Q: Which surface of the target does this minibinder cover? The target is a phage tail assembly protein from Desulfovibrionaceae, with this sequence: MAEQTEVKKDVTYSPFTADYEDFDGKERKYTIRFRRPGRKELTTIAKASKAKQFDVMCNIITQIAHPDDAAQMKDIIKNEPVLAMSFVDTVFKKCGSGVVEPGN

The 74-residue binder starts as: MSNEIANVILRAAVMLLKKYQRLLRKTKDRKARRYYRRQIREFKRFARGLVAQLKDDERFGDDVAEAREAIARP

Computed backbone of the complex, before any changes:
Amino acid sequence: MAEQTEVKKDVTYSPFTADYEDFDGKERKYTIRFRRPGRKELTTIAKASKAKQFDVMCNIITQIAHPDDAAQMKDIIKNEPVLAMSFVDTVFKKCGSGVVEPGN
Amino acid sequence: MSNEIANVILRAAVMLLKKYQRLLRKTKDRKARRYYRRQIREFKRFARGLVAQLKDDERFGDDVAEAREAIARP
């Protein structure tokens, strides 16, 4: 059976946690697991037309989320844009900016 | 993070910053106004960091100028 061979693909998901204060002032904590975006995904975002770059970025962040967390990431994009941007910022900063060290 | 990706994130942050600034102007509910002010503060912080990275890249000068204008609004 080839099941174990597919499980051994060299994909590492790391948890990213964001704290979020909801509309009522309640503290909430969200954890989404992401793999590193690859060069192809980064190129796709950078080459997207200006009108579509935000939507393409949102699709890519969902695509690199762990499959079990993808539905939650979609809900976050739809309902909580500040939280979504926090994840986007953190994940893409860890992909190797020359400007800001990952700190979270 | 490359300047091209940073610019995409900057545009998204400015779009959302402007959206929350509009919502703040239209909303009288005290809880909503507190929430929108908090979102505006966070997006201004994001945008300032990206402007600092992009300020010398002439490819994105118009986007940087737009961001600075939005940051200056309450």

A: It covers a largely hydrophobic helical surface and a neighboring acidic stretch. Binder helix 1 lies against target residues including Ile45, Phe54, Met57 and Phe92. Helix 2 crosses the target's Val82 and Met85 and reaches its Glu21 to Asp24 segment. All structures and effects here are computed rather than measured, with outcomes drawn from comparing predicted interfaces.

Q: With that starting design as the baseline, what does A13V do to the binder?

A: It is predicted to leave binding about the same. Ala13, on helix 1, only grazes the target's Met85. Valine rests against that methionine, but the binder's Ala12 loses its contact with it, so the gain and loss may cancel.

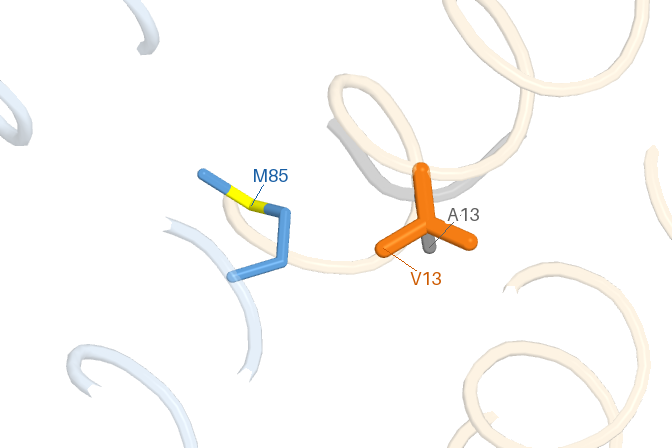
A13V is shown beside target Met85, with the old side chain in gray, the new one in orange and the target in blue. Dashes in these pictures mark polar contacts in a single prediction; the text follows the consensus of the predictions, so the two can differ.

Q: What about D63Y, on helix 3?

A: That design is predicted to bind worse. Asp63 just reaches the target's Lys50, and with tyrosine the binder cannot be placed reliably. Losing a negative charge near lysine may matter, though so marginal a contact explains little.

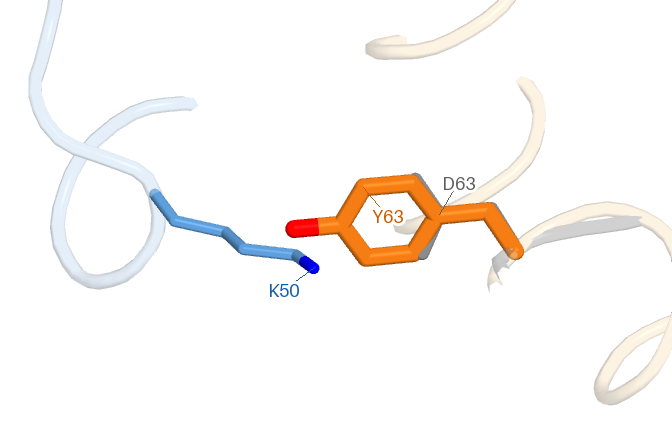
D63Y appears near target Lys50, with the variant laid onto the baseline's pose.

Q: How does Q39R fare on helix 2?

A: Predicted binding hardly moves. Gln39 sits against the target's Val82. Arginine keeps that contact, meets the target's Tyr20 and hydrogen-bonds to the backbone of its Glu21. However, the binder's Arg38 loses its own bond to the Glu21 backbone, which suggests an even trade.

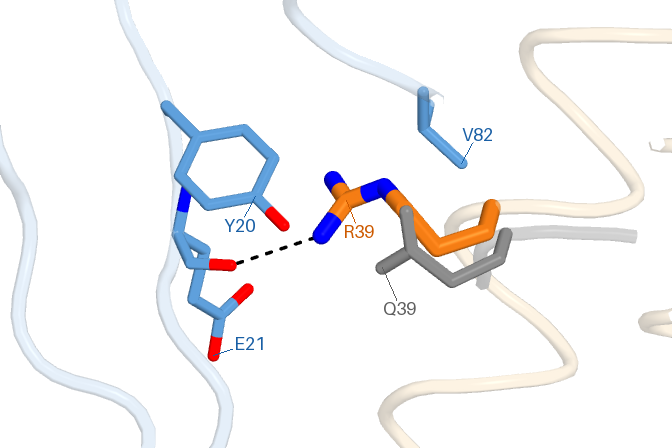
Q39R is shown with target Tyr20, Glu21 and Val82.

Q: And Q39F, at the same position?

A: Phenylalanine is predicted to weaken binding. Glutamine's contact with target Val82 gives way to an uncertain arrangement of the complex. Although valine is a hydrophobic neighbor, a rigid ring may fit poorly here.

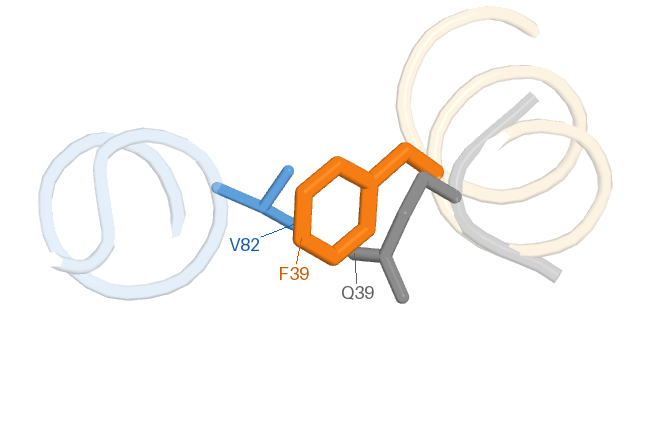
Q39F is drawn next to target Val82.

Q: What happens with R34K?

A: The design is predicted to bind about as well as the baseline. Neither arginine nor lysine makes a consistent target contact from this helix 2 position, and both are positive, which probably explains the indifference.

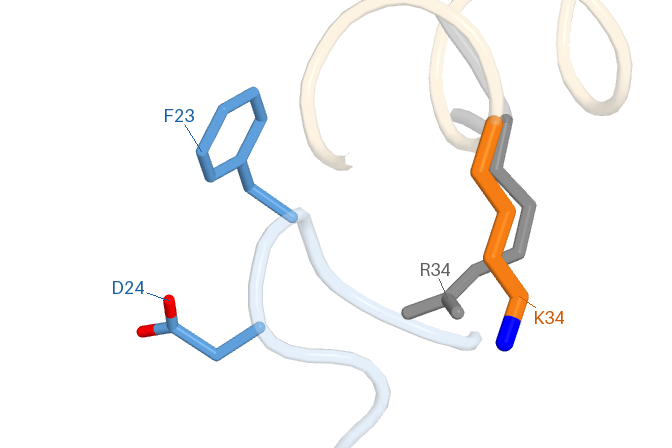
R34K appears with target Phe23 and Asp24.

Q: What does F43K do?

A: It is predicted to weaken binding greatly. Phe43, on helix 2, nestles against the target's Val82 and Met85, whereas the lysine design finds no dependable placement. Burying a charge among nonpolar side chains is costly, and that is the likely trouble.

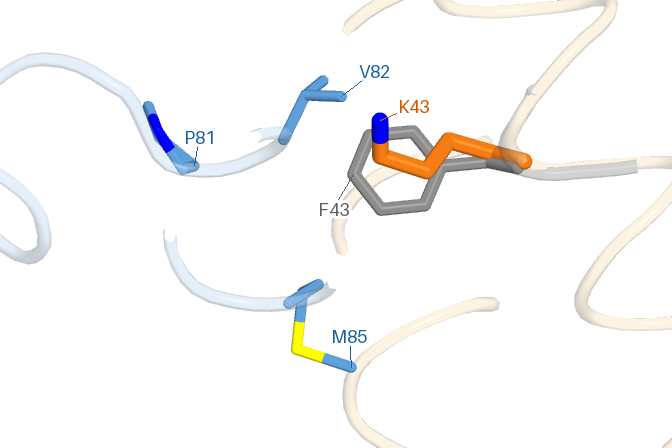
F43K is overlaid on the baseline's pose beside target Pro81, Val82 and Met85.

Q: How about F46A, one turn along?

A: This design is predicted to bind far worse. Phe46 lies across the target's Met85, Ser86 and Asp89, and with alanine no clear binding mode emerges. A lone methyl group probably leaves that surface uncovered.

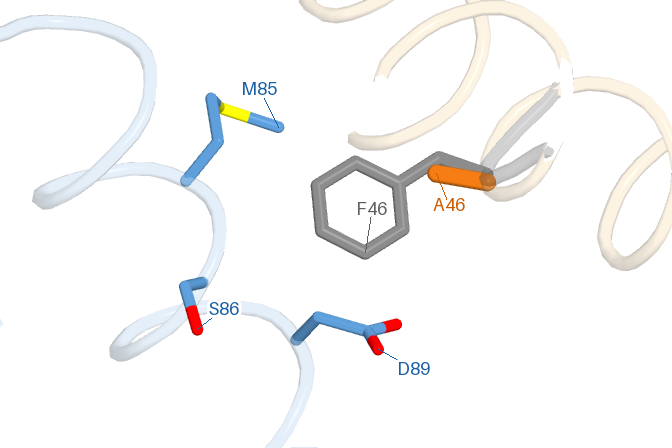
F46A is superimposed on the baseline's pose with target Met85, Ser86 and Asp89.

Q: What comes of A32L?

A: Weaker binding is predicted. Ala32, on helix 2, sits against the target's Phe23, and leucine leaves the binder's position in doubt. The helix may approach this ring too closely to accommodate a larger side chain.

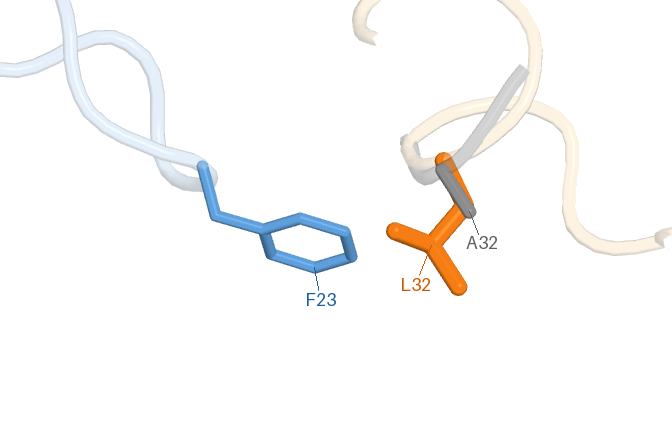
A32L is shown by target Phe23, with the variant set onto the baseline's pose.

Q: Back at position 46, what about F46L?

A: Leucine is predicted to strengthen binding, and this design becomes the baseline. It keeps phenylalanine's contacts with target Met85 and Asp89 while giving up Ser86. Taken with the alanine result, this suggests the site needs hydrophobic bulk but accommodates a medium, branched side chain better than a ring.

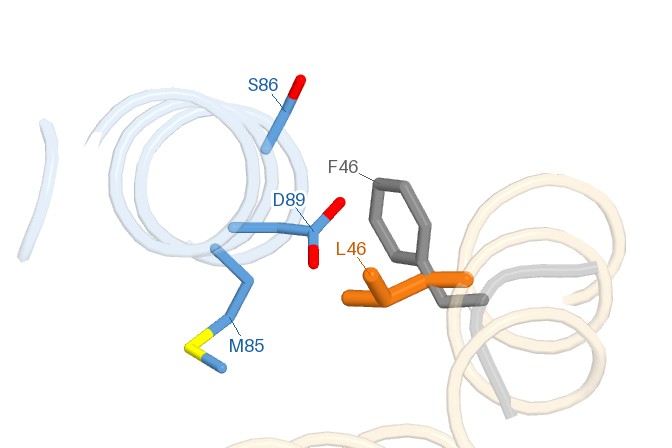
F46L appears with target Met85, Ser86 and Asp89.

Q: With Leu46 in place, what does R38E do?

A: The change is predicted to weaken binding sharply. Arg38, on helix 2, lies along the target's Glu21 and forms a salt bridge with it. Glutamate yields no trustworthy arrangement, plausibly because it turns attraction into repulsion beside an acidic stretch.

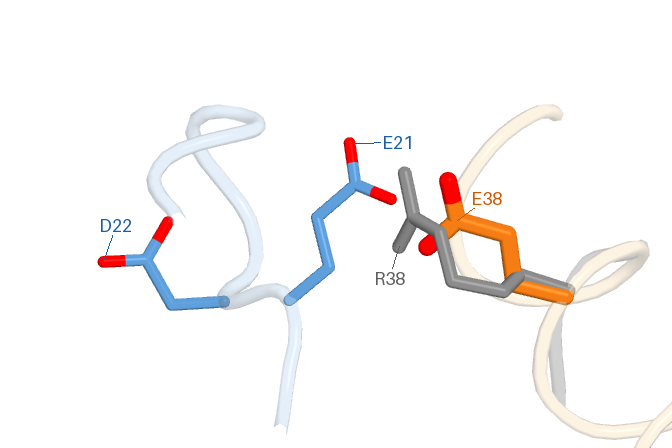
R38E is laid onto the baseline's pose near target Glu21 and Asp22.

Q: And R38K?

A: It too is predicted to bind far worse, with no settled placement. Lysine could in principle pair with target Glu21, so positive charge alone seems insufficient. Arginine's longer reach and broad, flat hydrogen-bonding group may be what this site needs.

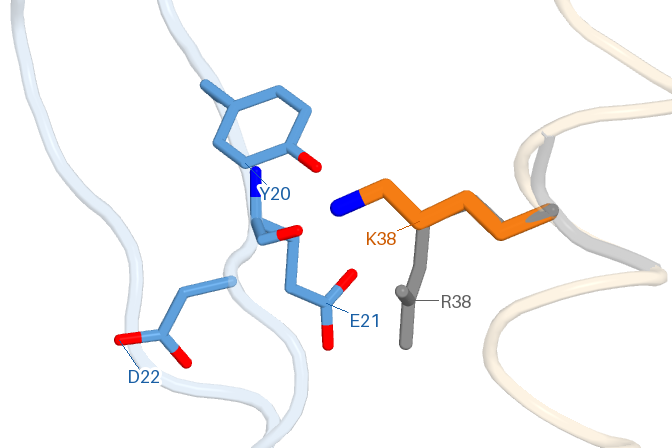
R38K is overlaid on the baseline's pose with target Tyr20, Glu21 and Asp22.

Q: What is the effect of I5Q, on helix 1?

A: Binding is predicted to be much weaker. Ile5 fits among the target's Leu42, Ile45, Ala46 and Phe92, and the glutamine design has no reliable docked position. A polar amide would probably shed water here without finding hydrogen-bond partners in return.

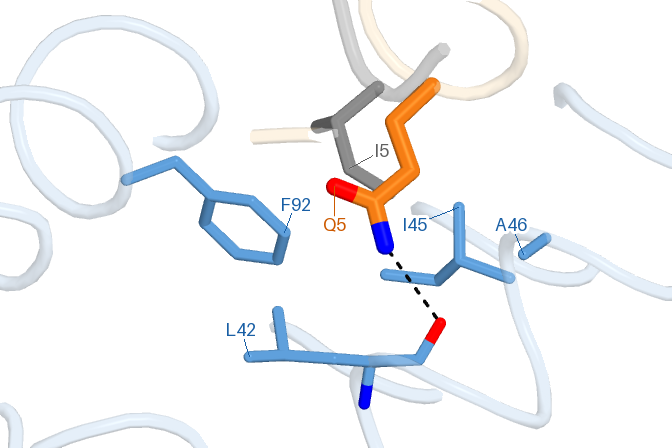
I5Q is drawn among target Leu42, Ile45, Ala46 and Phe92.

Q: How does Q39R behave now that the baseline has Leu46?

A: Here it is predicted to bind worse. Arginine retains glutamine's contact with target Val82, and adds packing and a hydrogen bond with target Tyr20, plus a bond to the target's Glu21 backbone. These contacts do not explain the decline. A change that is neutral in one background can carry a cost in another.

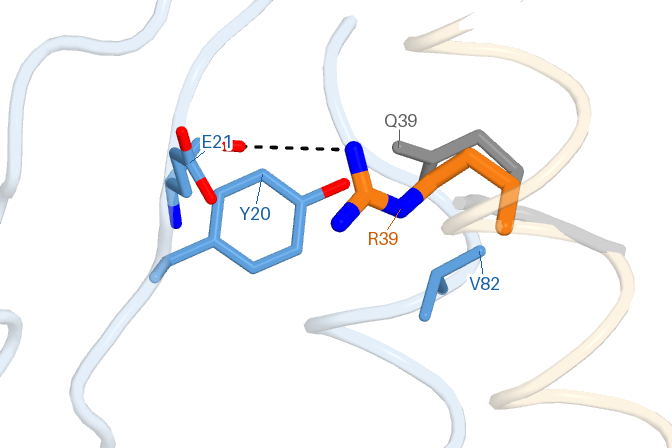
Q39R appears alongside target Tyr20, Glu21 and Val82.

Q: What about F43L?

A: This design is predicted to bind far better and becomes the baseline, carrying both leucines. Phe43 touches the target's Pro81, Val82 and Met85, while leucine keeps only Val82. The binder's Tyr20 also gains a contact with that valine, and the binder's Glu42 loses one. Leucine stays nonpolar, unlike lysine, and its smaller size may let the helices settle better, though the contacts alone do not account for so large a gain.

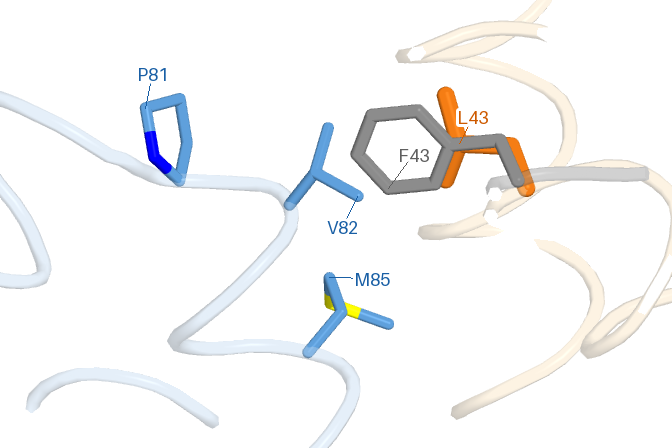
F43L is shown against target Pro81, Val82 and Met85.

Q: What does R11K do on helix 1?

A: It is predicted to make little difference to binding, so arginine stays. Arg11 hydrogen-bonds to the target's Gln53 and touches its Lys50, bringing like charges close. Lysine simply rests against Gln53. Relief from repulsion may offset the lost bond.

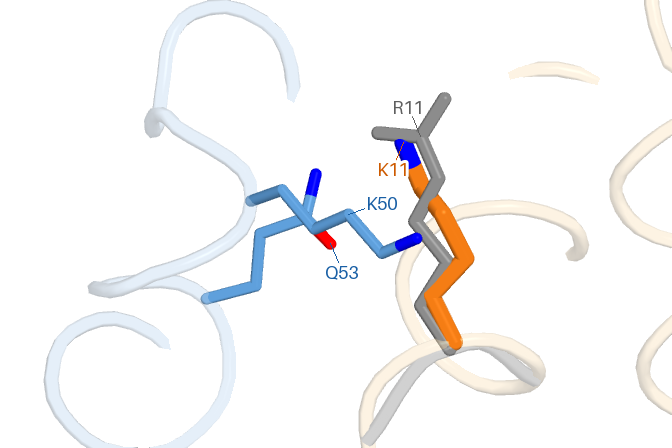
R11K is drawn with target Lys50 and Gln53.

Q: And A12I, next door?

A: Isoleucine is predicted to strengthen binding, and it joins the baseline. Ala12 meets the target's Phe54 and Met85, and isoleucine extends that reach to Gln53 and Met57. The binder's Arg11 loses its hydrogen bond to target Gln53, and the binder's Leu16 parts from target Pro81, but filling this mostly hydrophobic space appears to outweigh both.

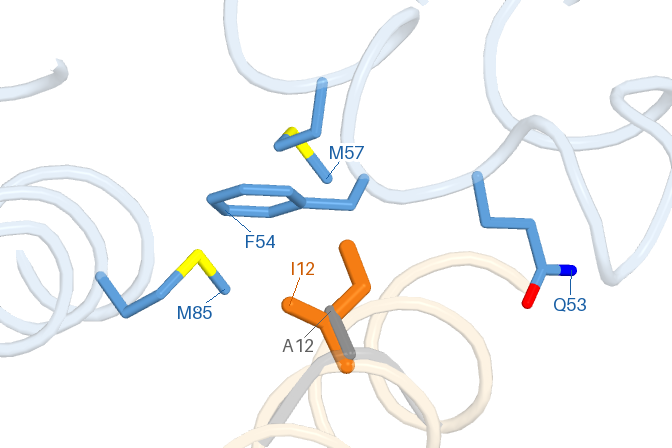
A12I appears among target Gln53, Phe54, Met57 and Met85.

Q: What happens with M1Y, in the loop at the binder's N-terminus?

A: The design is predicted to bind worse. Tyrosine keeps methionine's contacts with target Phe92 and Lys93 and adds a hydrogen bond to target Asp89. Meanwhile, binder Ile5 gains target Ala46 but loses Phe92, and binder Leu46 loses target Met85. The new bond may not repay the disturbed hydrophobic packing.

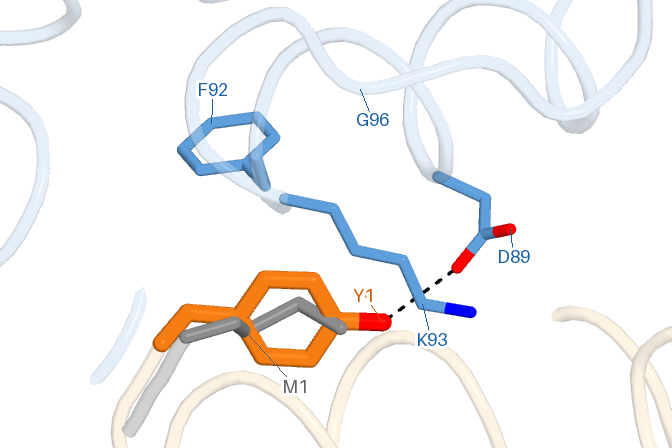
M1Y is shown with target Asp89, Phe92, Lys93 and Gly96.

Q: Which design comes out best overall?

A: The one combining A12I, F43L and F46L, which is predicted to bind far better than the start and has a confidently modelled interface. Its sequence is: MSNEIANVILRIAVMLLKKYQRLLRKTKDRKARRYYRRQIRELKRLARGLVAQLKDDERFGDDVAEAREAIARP

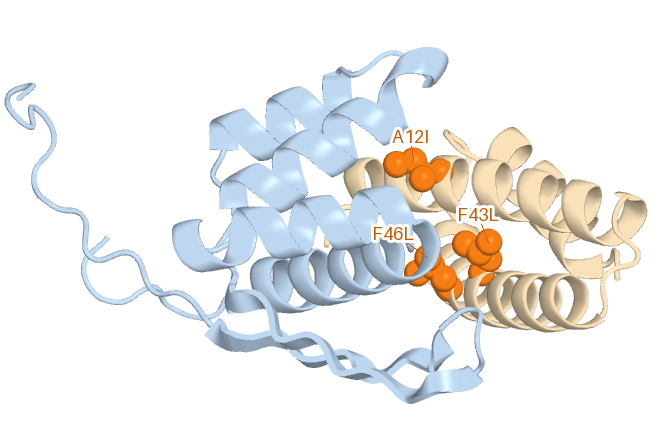
The whole final complex is shown with the target in pale blue, the binder in pale orange and the side chains that differ from the start as orange spheres.

Q: So what does this target want from a binder?

A: The predictions favor medium, branched hydrophobic side chains over the target's helices. On binder helix 1, that means Ile5 against target Leu42, Ile45 and Phe92, and Ile12 against target Phe54, Met57 and Met85. On helix 2, leucine is preferred to phenylalanine at positions 43 and 46, facing target Val82 and Met85 respectively.

At the acidic stretch, they favor arginine specifically at binder position 38, paired with target Glu21, and a small alanine at 32 against target Phe23. Binder Lys31 and Tyr35 add a salt bridge to target Asp24 and a hydrogen bond to target Glu80, though no change tests them.

They disfavor glutamine at binder position 5, lysine at 43, alanine at 46, and either glutamate or lysine at 38. Met1, Gln39 and Asp63 are also better kept than swapped for the bulkier residues tried. On this surface, fit appears to matter more than added contacts.